# Shaping an antibody against a Loktanella arginine transporter

One arginine stands out on this target, the arginine transporter from Loktanella. It projects from a helix and pairs with two acidic side chains of the starting antibody Fv, within a largely helical site that mixes polar and hydrophobic surfaces.

Target sequence: MRIIFLGLALVTLNSCGAGVRGEMGKACMASGRSAANSALCSCVQKTANGTLTNRDQKLASTFFEDPQKAQDIRQSDSSTHEAFWTRYRKFTGQAERSCR

Starting design: VH: QVQLVESGGGLIQPGGSLRLSCAASGFPVDDYFISWVRQAPGKGLEWVSVIYTNGITYYADSVKGRFTISRDNSKNTLYLQMNSLRAEDTAVYYCARHQLLDLIIAYWGQGTLVTVSS VL: QSALTQPPSASGSPGQSVTISCTGTSSGFDKKSPFSWYQQHPGKAPKLMIYEDSERFSGVPDRFSGSKSGNTASLTVSGLQAEDEADYYCSSYIRSDKQYVFGGGTKLTVL

Backbone model:
Amino acid sequence: MRIIFLGLALVTLNSCGAGVRGEMGKACMASGRSAANSALCSCVQKTANGTLTNRDQKLASTFFEDPQKAQDIRQSDSSTHEAFWTRYRKFTGQAERSCR
Amino acid sequence: QVQLVESGGGLIQPGGSLRLSCAASGFPVDDYFISWVRQAPGKGLEWVSVIYTNGITYYADSVKGRFTISRDNSKNTLYLQMNSLRAEDTAVYYCARHQLLDLIIAYWGQGTLVTVSS
Amino acid sequence: QSALTQPPSASGSPGQSVTISCTGTSSGFDKKSPFSWYQQHPGKAPKLMIYEDSERFSGVPDRFSGSKSGNTASLTVSGLQAEDEADYYCSSYIRSDKQYVFGGGTKLTVL
Repeated sequence: MRIIFLGLALVTLNSCGAGVRGEMGKACMASGRSAANSALCSCVQKTANGTLTNRDQKLASTFFEDPQKAQDIRQSDSSTHEAFWTRYRKFTGQAERSCR
Repeated sequence: QVQLVESGGGLIQPGGSLRLSCAASGFPVDDYFISWVRQAPGKGLEWVSVIYTNGITYYADSVKGRFTISRDNSKNTLYLQMNSLRAEDTAVYYCARHQLLDLIIAYWGQGTLVTVSS
Repeated sequence: QSALTQPPSASGSPGQSVTISCTGTSSGFDKKSPFSWYQQHPGKAPKLMIYEDSERFSGVPDRFSGSKSGNTASLTVSGLQAEDEADYYCSSYIRSDKQYVFGGGTKLTVL
């Protein structure tokens, strides 16, 4: 029982470690007045963990304060930005389906 | 489910003012980017304005300085204040929600007709 | 006059395929400009069909497909059905002006 409980706690901490404490979740919570809420922002962070790398999440977190930056990245000639946008599109599609 | 219902359209003389409302249900208006798009009778679609989740707004050049997009989160309602109206502003006005955290316009209301005529 | 040019009409018989083009005609468009497609039946609001050039929106049948070559986007409707008779609008975004733009529309007739 204690080993199982400790193992479950470790798995939960690993999963939750990317939850509301993640860059996306924090940026979401800080981004707007009444737009930020813990349920939505937790869902956004969880979806980001399954679709975006840690580096992607650092970049995407800046879009909450500067939404136009997302469009600048979308239309950038950089191959790094093109690859990022493919993953970001998957993220936003999944978030739309899963987060409400 | 996502719904948007526009109201406040009507007949107005050139130079007049009108405020359109968009009542949203199924989502909070401040969690999504939301646009106004208009369609003149028998014509195509023309984007008018957007409000982002952080409150930043952008406008089509044809309405900039005359129209103001805003929202009231306590009423879950979006507004379009239209001043200095011209005949060319005659159109059905749609309120439209974007996908979450995205610039893609996805869900539309049924529109409200604004007629600007002498 | 729209910065996006579409043919005013297109037609096909039931079961056939039709392709509608949309070309960016201003300096605000480039190879990276994203295109979307909307369907509008008479008296109804537009419905998103395709976004990001080729992604189908939720609930859109796979007989609707989108593609892009250069600054020209294409919507292909295969296996035409009577219900596909509608107006079709492309849209895109001019980054420098922060402007969404729509094409003039194409009336699709199913013969």

That arginine is target R74, and its partners are VL E52 and VL D53. Binder residues carry the label VH or VL, all others belong to the target, and numbering runs sequentially along each chain. None of these antibodies has been made or tested, so structures and binding effects alike are predictions. Each step makes substitutions in the template, the best design so far.

## The VH loops and the target's helices

How is VH L100R predicted to change affinity for the target? This CDR-H3 leucine rests on target A95, and its backbone hydrogen-bonds to E96.

Result: It probably lowers it. The arginine keeps both contacts and bonds to the backbone of target C99, but it lies near R33, where repulsion between positive charges may outweigh the gain.

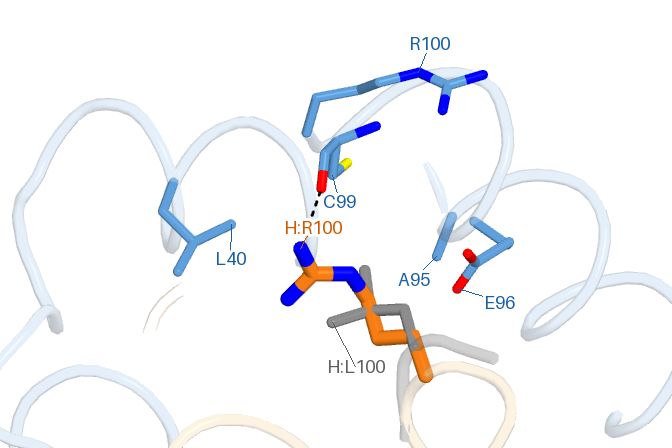
VH L100R, with the old side chain gray, the new one orange, and target residues including A95, E96 and C99 blue. Here and below, any dashes link polar atoms that lie close in one sampled model; the discussion ignores those that don't recur across predictions.

Should I expect VH D31N to boost binding? The aspartate, in CDR-H1, lies against target L40.

Result: Yes, a boost is predicted, and this variant becomes the template. Asparagine keeps L40 and hydrogen-bonds to target S31, N37 and the backbone of C28, while VH P28 and VH Y32 also settle onto L40. An amide can donate hydrogen bonds as well as accept them, which probably suits this polar patch.

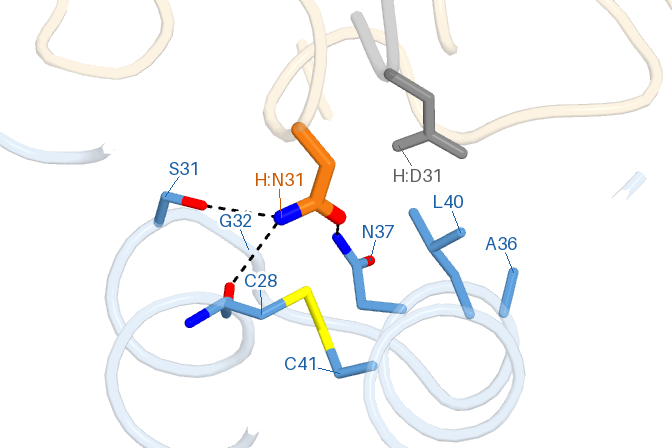
VH D31N among target C28, S31, N37 and L40.

Is the variant with VH G26I and VH L101P predicted to bind more tightly than the template? The CDR-H1 glycine only grazes target R100. The CDR-H3 leucine nestles against F63 and F64, with a backbone hydrogen bond to Y88.

Result: No, predicted binding is weaker. The pose shifts, the proline meets target W85, Y88, R89 and T92, and the isoleucine finds no lasting partner. Losing leucine's packing and backbone bond is a plausible cause, though the two substitutions are not separated.

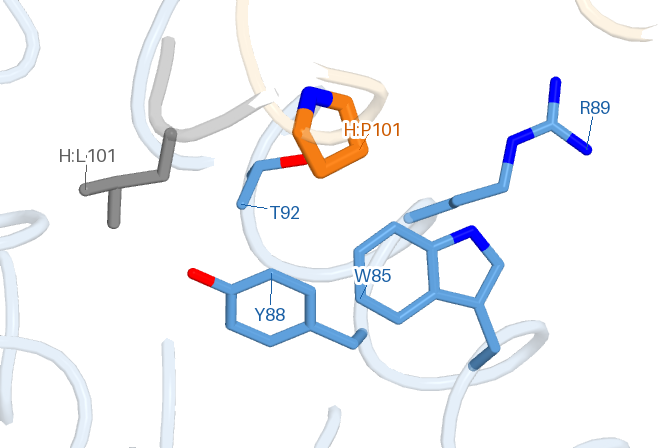
VH L101P near target W85, Y88, R89 and T92, with the old binder laid onto the new pose.

True or false: would VH D30H with VH Y107L boost predicted affinity? The CDR-H1 aspartate touches target G32 and hydrogen-bonds to N37, while the CDR-H3 tyrosine bonds to E96.

Result: False, computed affinity stays about level, and the template is unchanged. Histidine leans on target S31, leucine hardly reaches E96, and VL F57 comes to rest on that glutamate. Either the lost bonds matter little or the new packing offsets them.

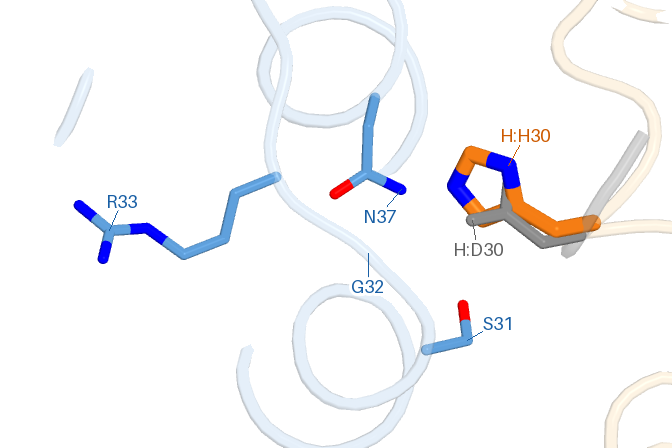
VH D30H beside target S31, G32, R33 and N37.

Where does VH Q99I land relative to the template? This CDR-H3 glutamine only brushes target E96.

Result: Above it in predicted binding, so the substitution is carried forward. Isoleucine makes only glancing contact with target T92 and E96, too little to explain the gain. Its branched side chain might help to steady the loop.

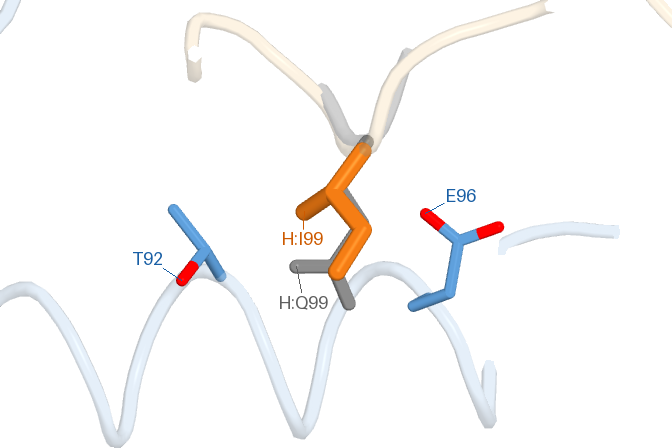
VH Q99I next to target T92 and E96.

## The polar patches around target Q75 and N37

How does VL R95L change computed affinity? The arginine, in CDR-L3, lies along target Q75.

Result: It is predicted to lower it. Leucine sits against target Q71 and D72 instead. A short hydrophobic side chain may be a poor match for this polar, partly acidic surface, and it gives up the Q75 contact.

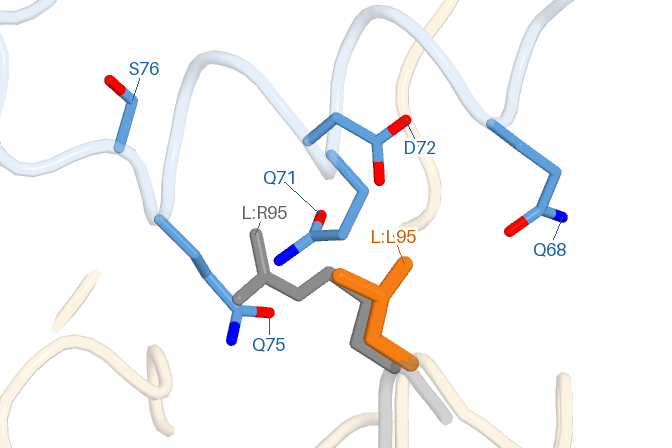
VL R95L facing target Q71, D72 and Q75.

Should I expect VH P28T to boost binding? This CDR-H1 proline fits against target A36, N37 and L40.

Result: No, expect a decline. Threonine hydrogen-bonds to N37, but the ring's packing is gone, as are the bonds from VH D30 to N37 and from VH N31 to the C28 backbone. Proline probably both covers this patch and positions its neighbours.

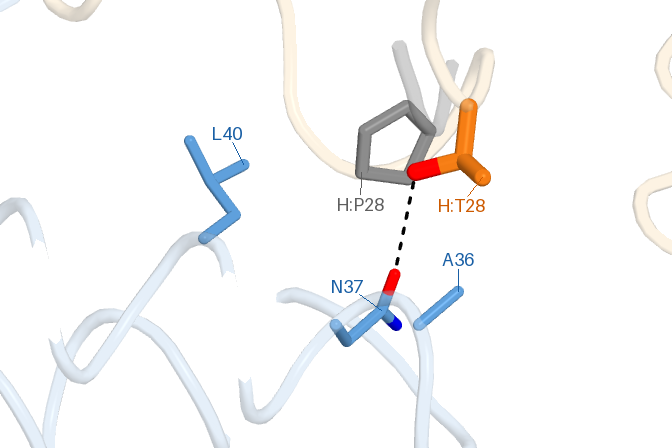
VH P28T beside target A36, N37 and L40.

Is pairing VH P28T with VL K32R predicted to give tighter binding than the template? The proline covers target A36, N37 and L40. The CDR-L1 lysine touches Q75, forms a salt bridge with E82 and bonds to R74 through its backbone.

Result: No, modelled binding is weaker. Arginine keeps the lysine's contacts and adds bonds to the backbones of target R74 and S76, but brings its charge close to R74. Threonine scarcely meets N37. Since VH P28T is unfavorable alone, the arginine's own effect is unclear.

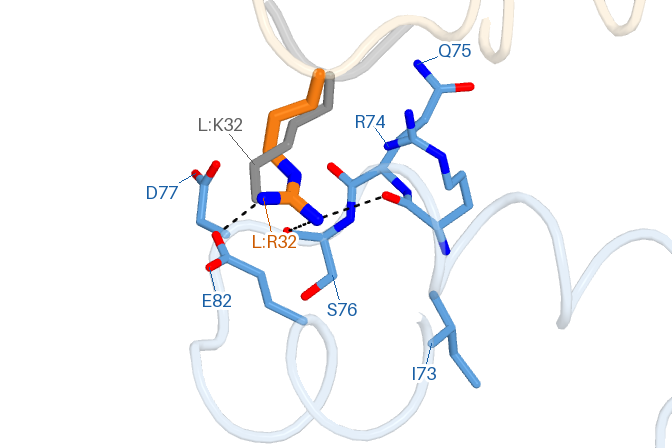
VL K32R among target R74, Q75, S76 and E82.

True or false: would VH N31D with VH Y107T raise computed affinity? The asparagine touches target L40 and bonds to N37 and the C28 backbone, while the tyrosine bonds to E96.

Result: False, predicted affinity falls sharply. Aspartate keeps N37 and L40 but loses C28, threonine has no stable contact, and VH P28 lifts away from N37 and L40. The earlier gain from asparagine suggests that losing its hydrogen-bond donor matters, though the threonine may share the cost.

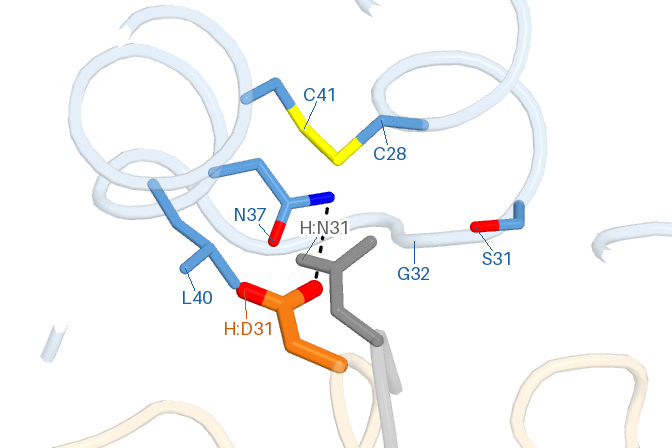
VH N31D near target C28, N37 and L40.

## The middle of the site and its flanks

Where does VH F33I land relative to the template? This CDR-H1 phenylalanine rests on target P67.

Result: Below it, by prediction. Isoleucine makes no consistent contact with the target. Aromatic rings pack well against proline, and the smaller side chain probably cannot span the gap.

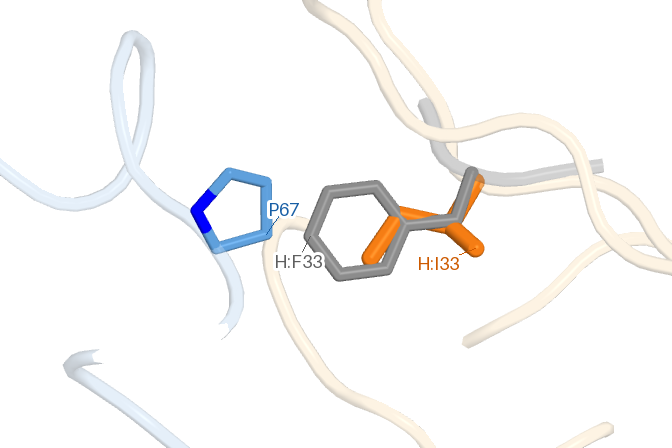
VH F33I opposite target P67.

How is VL Y93K expected to change affinity? The CDR-L3 tyrosine hydrogen-bonds to target Q68 and lies against Q71.

Result: It probably lowers it. Lysine keeps Q71 but loses the Q68 bond. VH Y52 also loses its bond to Q68, and VH N54 its packing on P67. A flexible lysine seems unable to replace a hydroxyl held in place by a rigid ring.

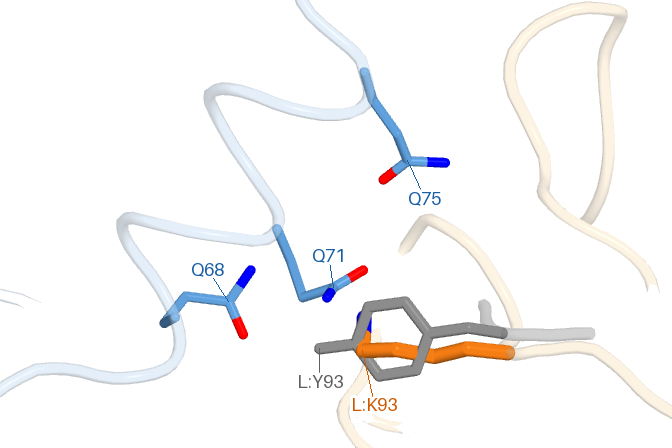
VL Y93K alongside target Q68, Q71 and Q75.

Should I expect VH D30S to boost binding? In this template the aspartate touches target S31 and hydrogen-bonds to N37.

Result: No, expect essentially no change, and the template stays. Serine preserves the N37 bond. Together with the level outcome of the histidine variant, this suggests that the position does not need a negative charge.

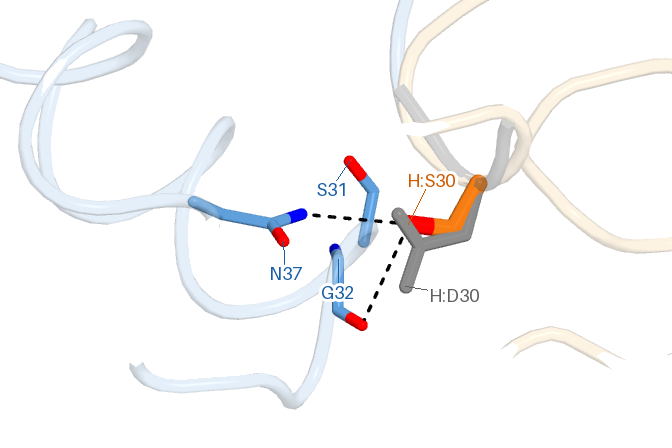
VH D30S near target S31, G32 and N37.

Is the VL R95Y variant expected to bind more tightly than the template? The arginine's partner here is target Q75.

Result: No, computed binding is about the same, so arginine stays. Tyrosine contacts both Q71 and Q75, although several contacts with Q68 disappear elsewhere. Unlike leucine, arginine and tyrosine are long and polar at the tip, which may be why both suit this surface.

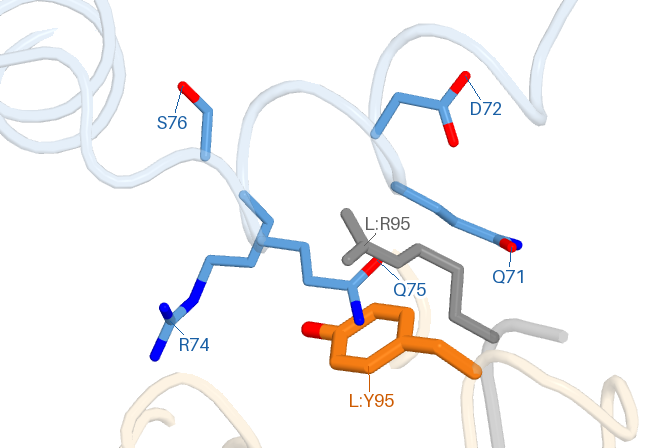
VL R95Y beside target Q71, D72 and Q75.

True or false: would VH T53F boost modelled affinity? This CDR-H2 threonine hydrogen-bonds to the backbone of target F64.

Result: False, predicted affinity goes down. The ring presses against target S31 and F64 but cannot make that bond. Its neighbours VH Y52 and VH N54 lose contacts with Q68 and P67 respectively, suggesting that the added bulk disturbs the loop.

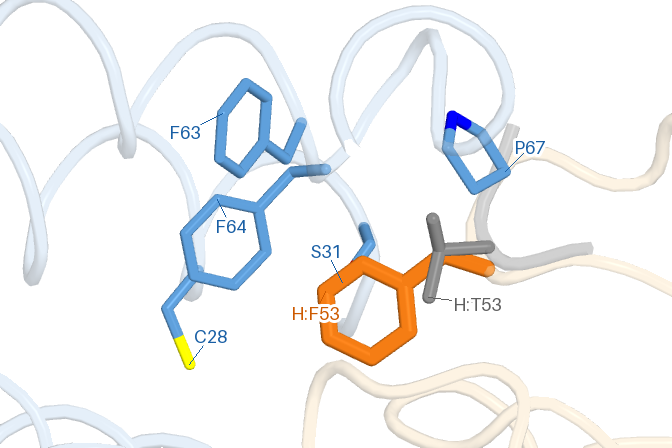
VH T53F among target S31, F63, F64 and P67.

## CDR-H3 and the first loop of each chain

Where does VH N31R with VH L103T land relative to the template? The asparagine bonds to target N37 and the C28 backbone and touches L40. The CDR-H3 leucine rests on Q71.

Result: Above it in predicted binding, and both substitutions enter the template. Arginine keeps the C28 bond and stretches across C28, N37 and L40, while threonine still meets Q71. Broader packing by arginine or a more polar partner for Q71 could help, but neither can be credited alone.

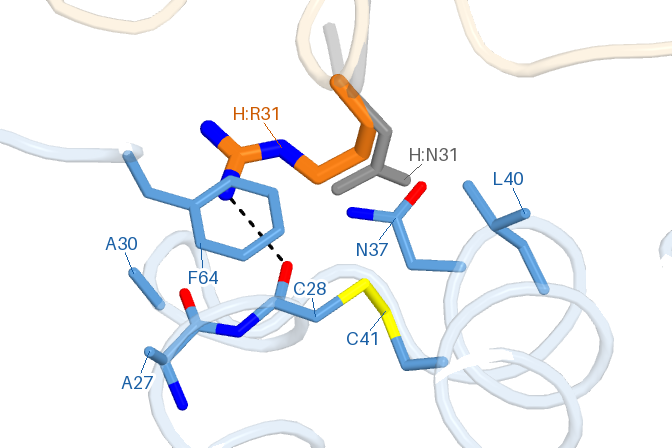
VH N31R alongside target C28, N37 and L40.

How do VH L100F and VL K32R together change computed affinity? The leucine touches target F91 and bonds to E96 through its backbone. The lysine contacts R74, Q75 and S76 and pairs with E82.

Result: They are predicted to lower it greatly. Phenylalanine reaches target V44 and F64 as well as F91, and arginine adds a salt bridge with D77 but loses the backbone bond to R74. VH R31 also loses its packing on C28. These contacts do not readily explain so large a drop, or show which substitution causes it.

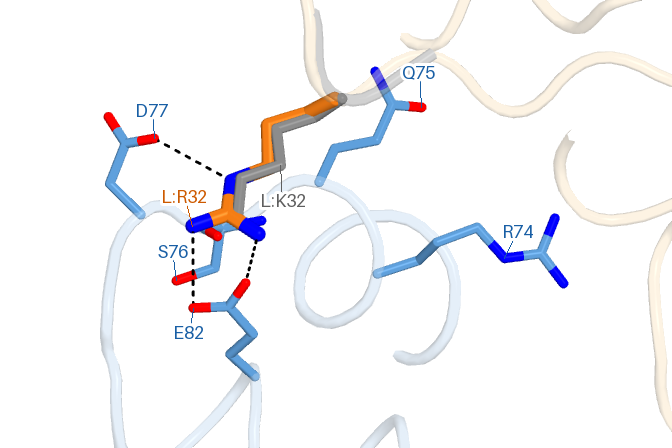
VL K32R near target Q75, S76, D77 and E82.

Should I expect VH D102T to boost binding? This CDR-H3 aspartate only skims target Q71 and W85.

Result: No, expect no real change, and the substitution is not kept. Threonine settles on target T92, while VH L100 loses its contacts with F91 and E96. The gains and losses may cancel.

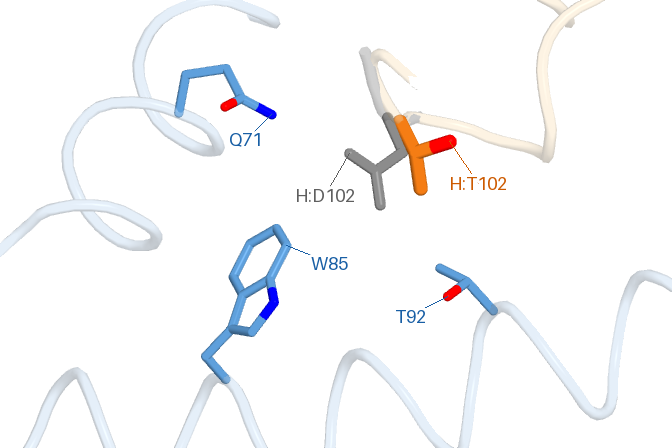
VH D102T near target Q71, W85 and T92.

## The interface as a whole

The best design differs from the start by VH D31R, VH Q99I and VH L103T, and is predicted to bind far better.

Final design: VH: QVQLVESGGGLIQPGGSLRLSCAASGFPVDRYFISWVRQAPGKGLEWVSVIYTNGITYYADSVKGRFTISRDNSKNTLYLQMNSLRAEDTAVYYCARHILLDTIIAYWGQGTLVTVSS VL: QSALTQPPSASGSPGQSVTISCTGTSSGFDKKSPFSWYQQHPGKAPKLMIYEDSERFSGVPDRFSGSKSGNTASLTVSGLQAEDEADYYCSSYIRSDKQYVFGGGTKLTVL

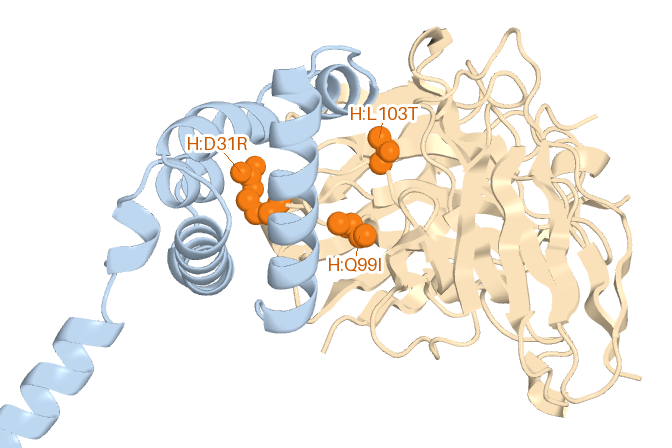
The final complex, with the target pale blue, the binder pale orange and the side chains that differ from the start as orange spheres.

Around target C28, N37 and L40, the predictions favor proline at VH 28 and a hydrogen-bond donor at VH 31, either asparagine or, alongside VH T103, arginine. In the middle of the site, they favor the ring of VH F33 on P67, the small hydroxyl side chain of VH T53 at the F64 backbone, and VL Y93 at Q68.

In CDR-H3 they favor isoleucine at VH 99 and keeping the leucines at VH 100 and VH 101 against target F91, F63 and F64. VL 95 does best with a long, polar-tipped side chain. VL K32 pairs with E82, and acidic CDR-L2 residues hold R74 and R89, though no step varies those acids. VH 30 and VH 102 tolerate the changes tried.

The predictions argue against aspartate at VH 31, arginine at VH 100, a bulky ring at VH 53 and leucine at VL 95. VH L100F, VH L101P and VL K32R are suspect, but appear only in pairs. Extra contacts alone are a poor guide on this target, especially when they displace existing hydrogen bonds to its backbone.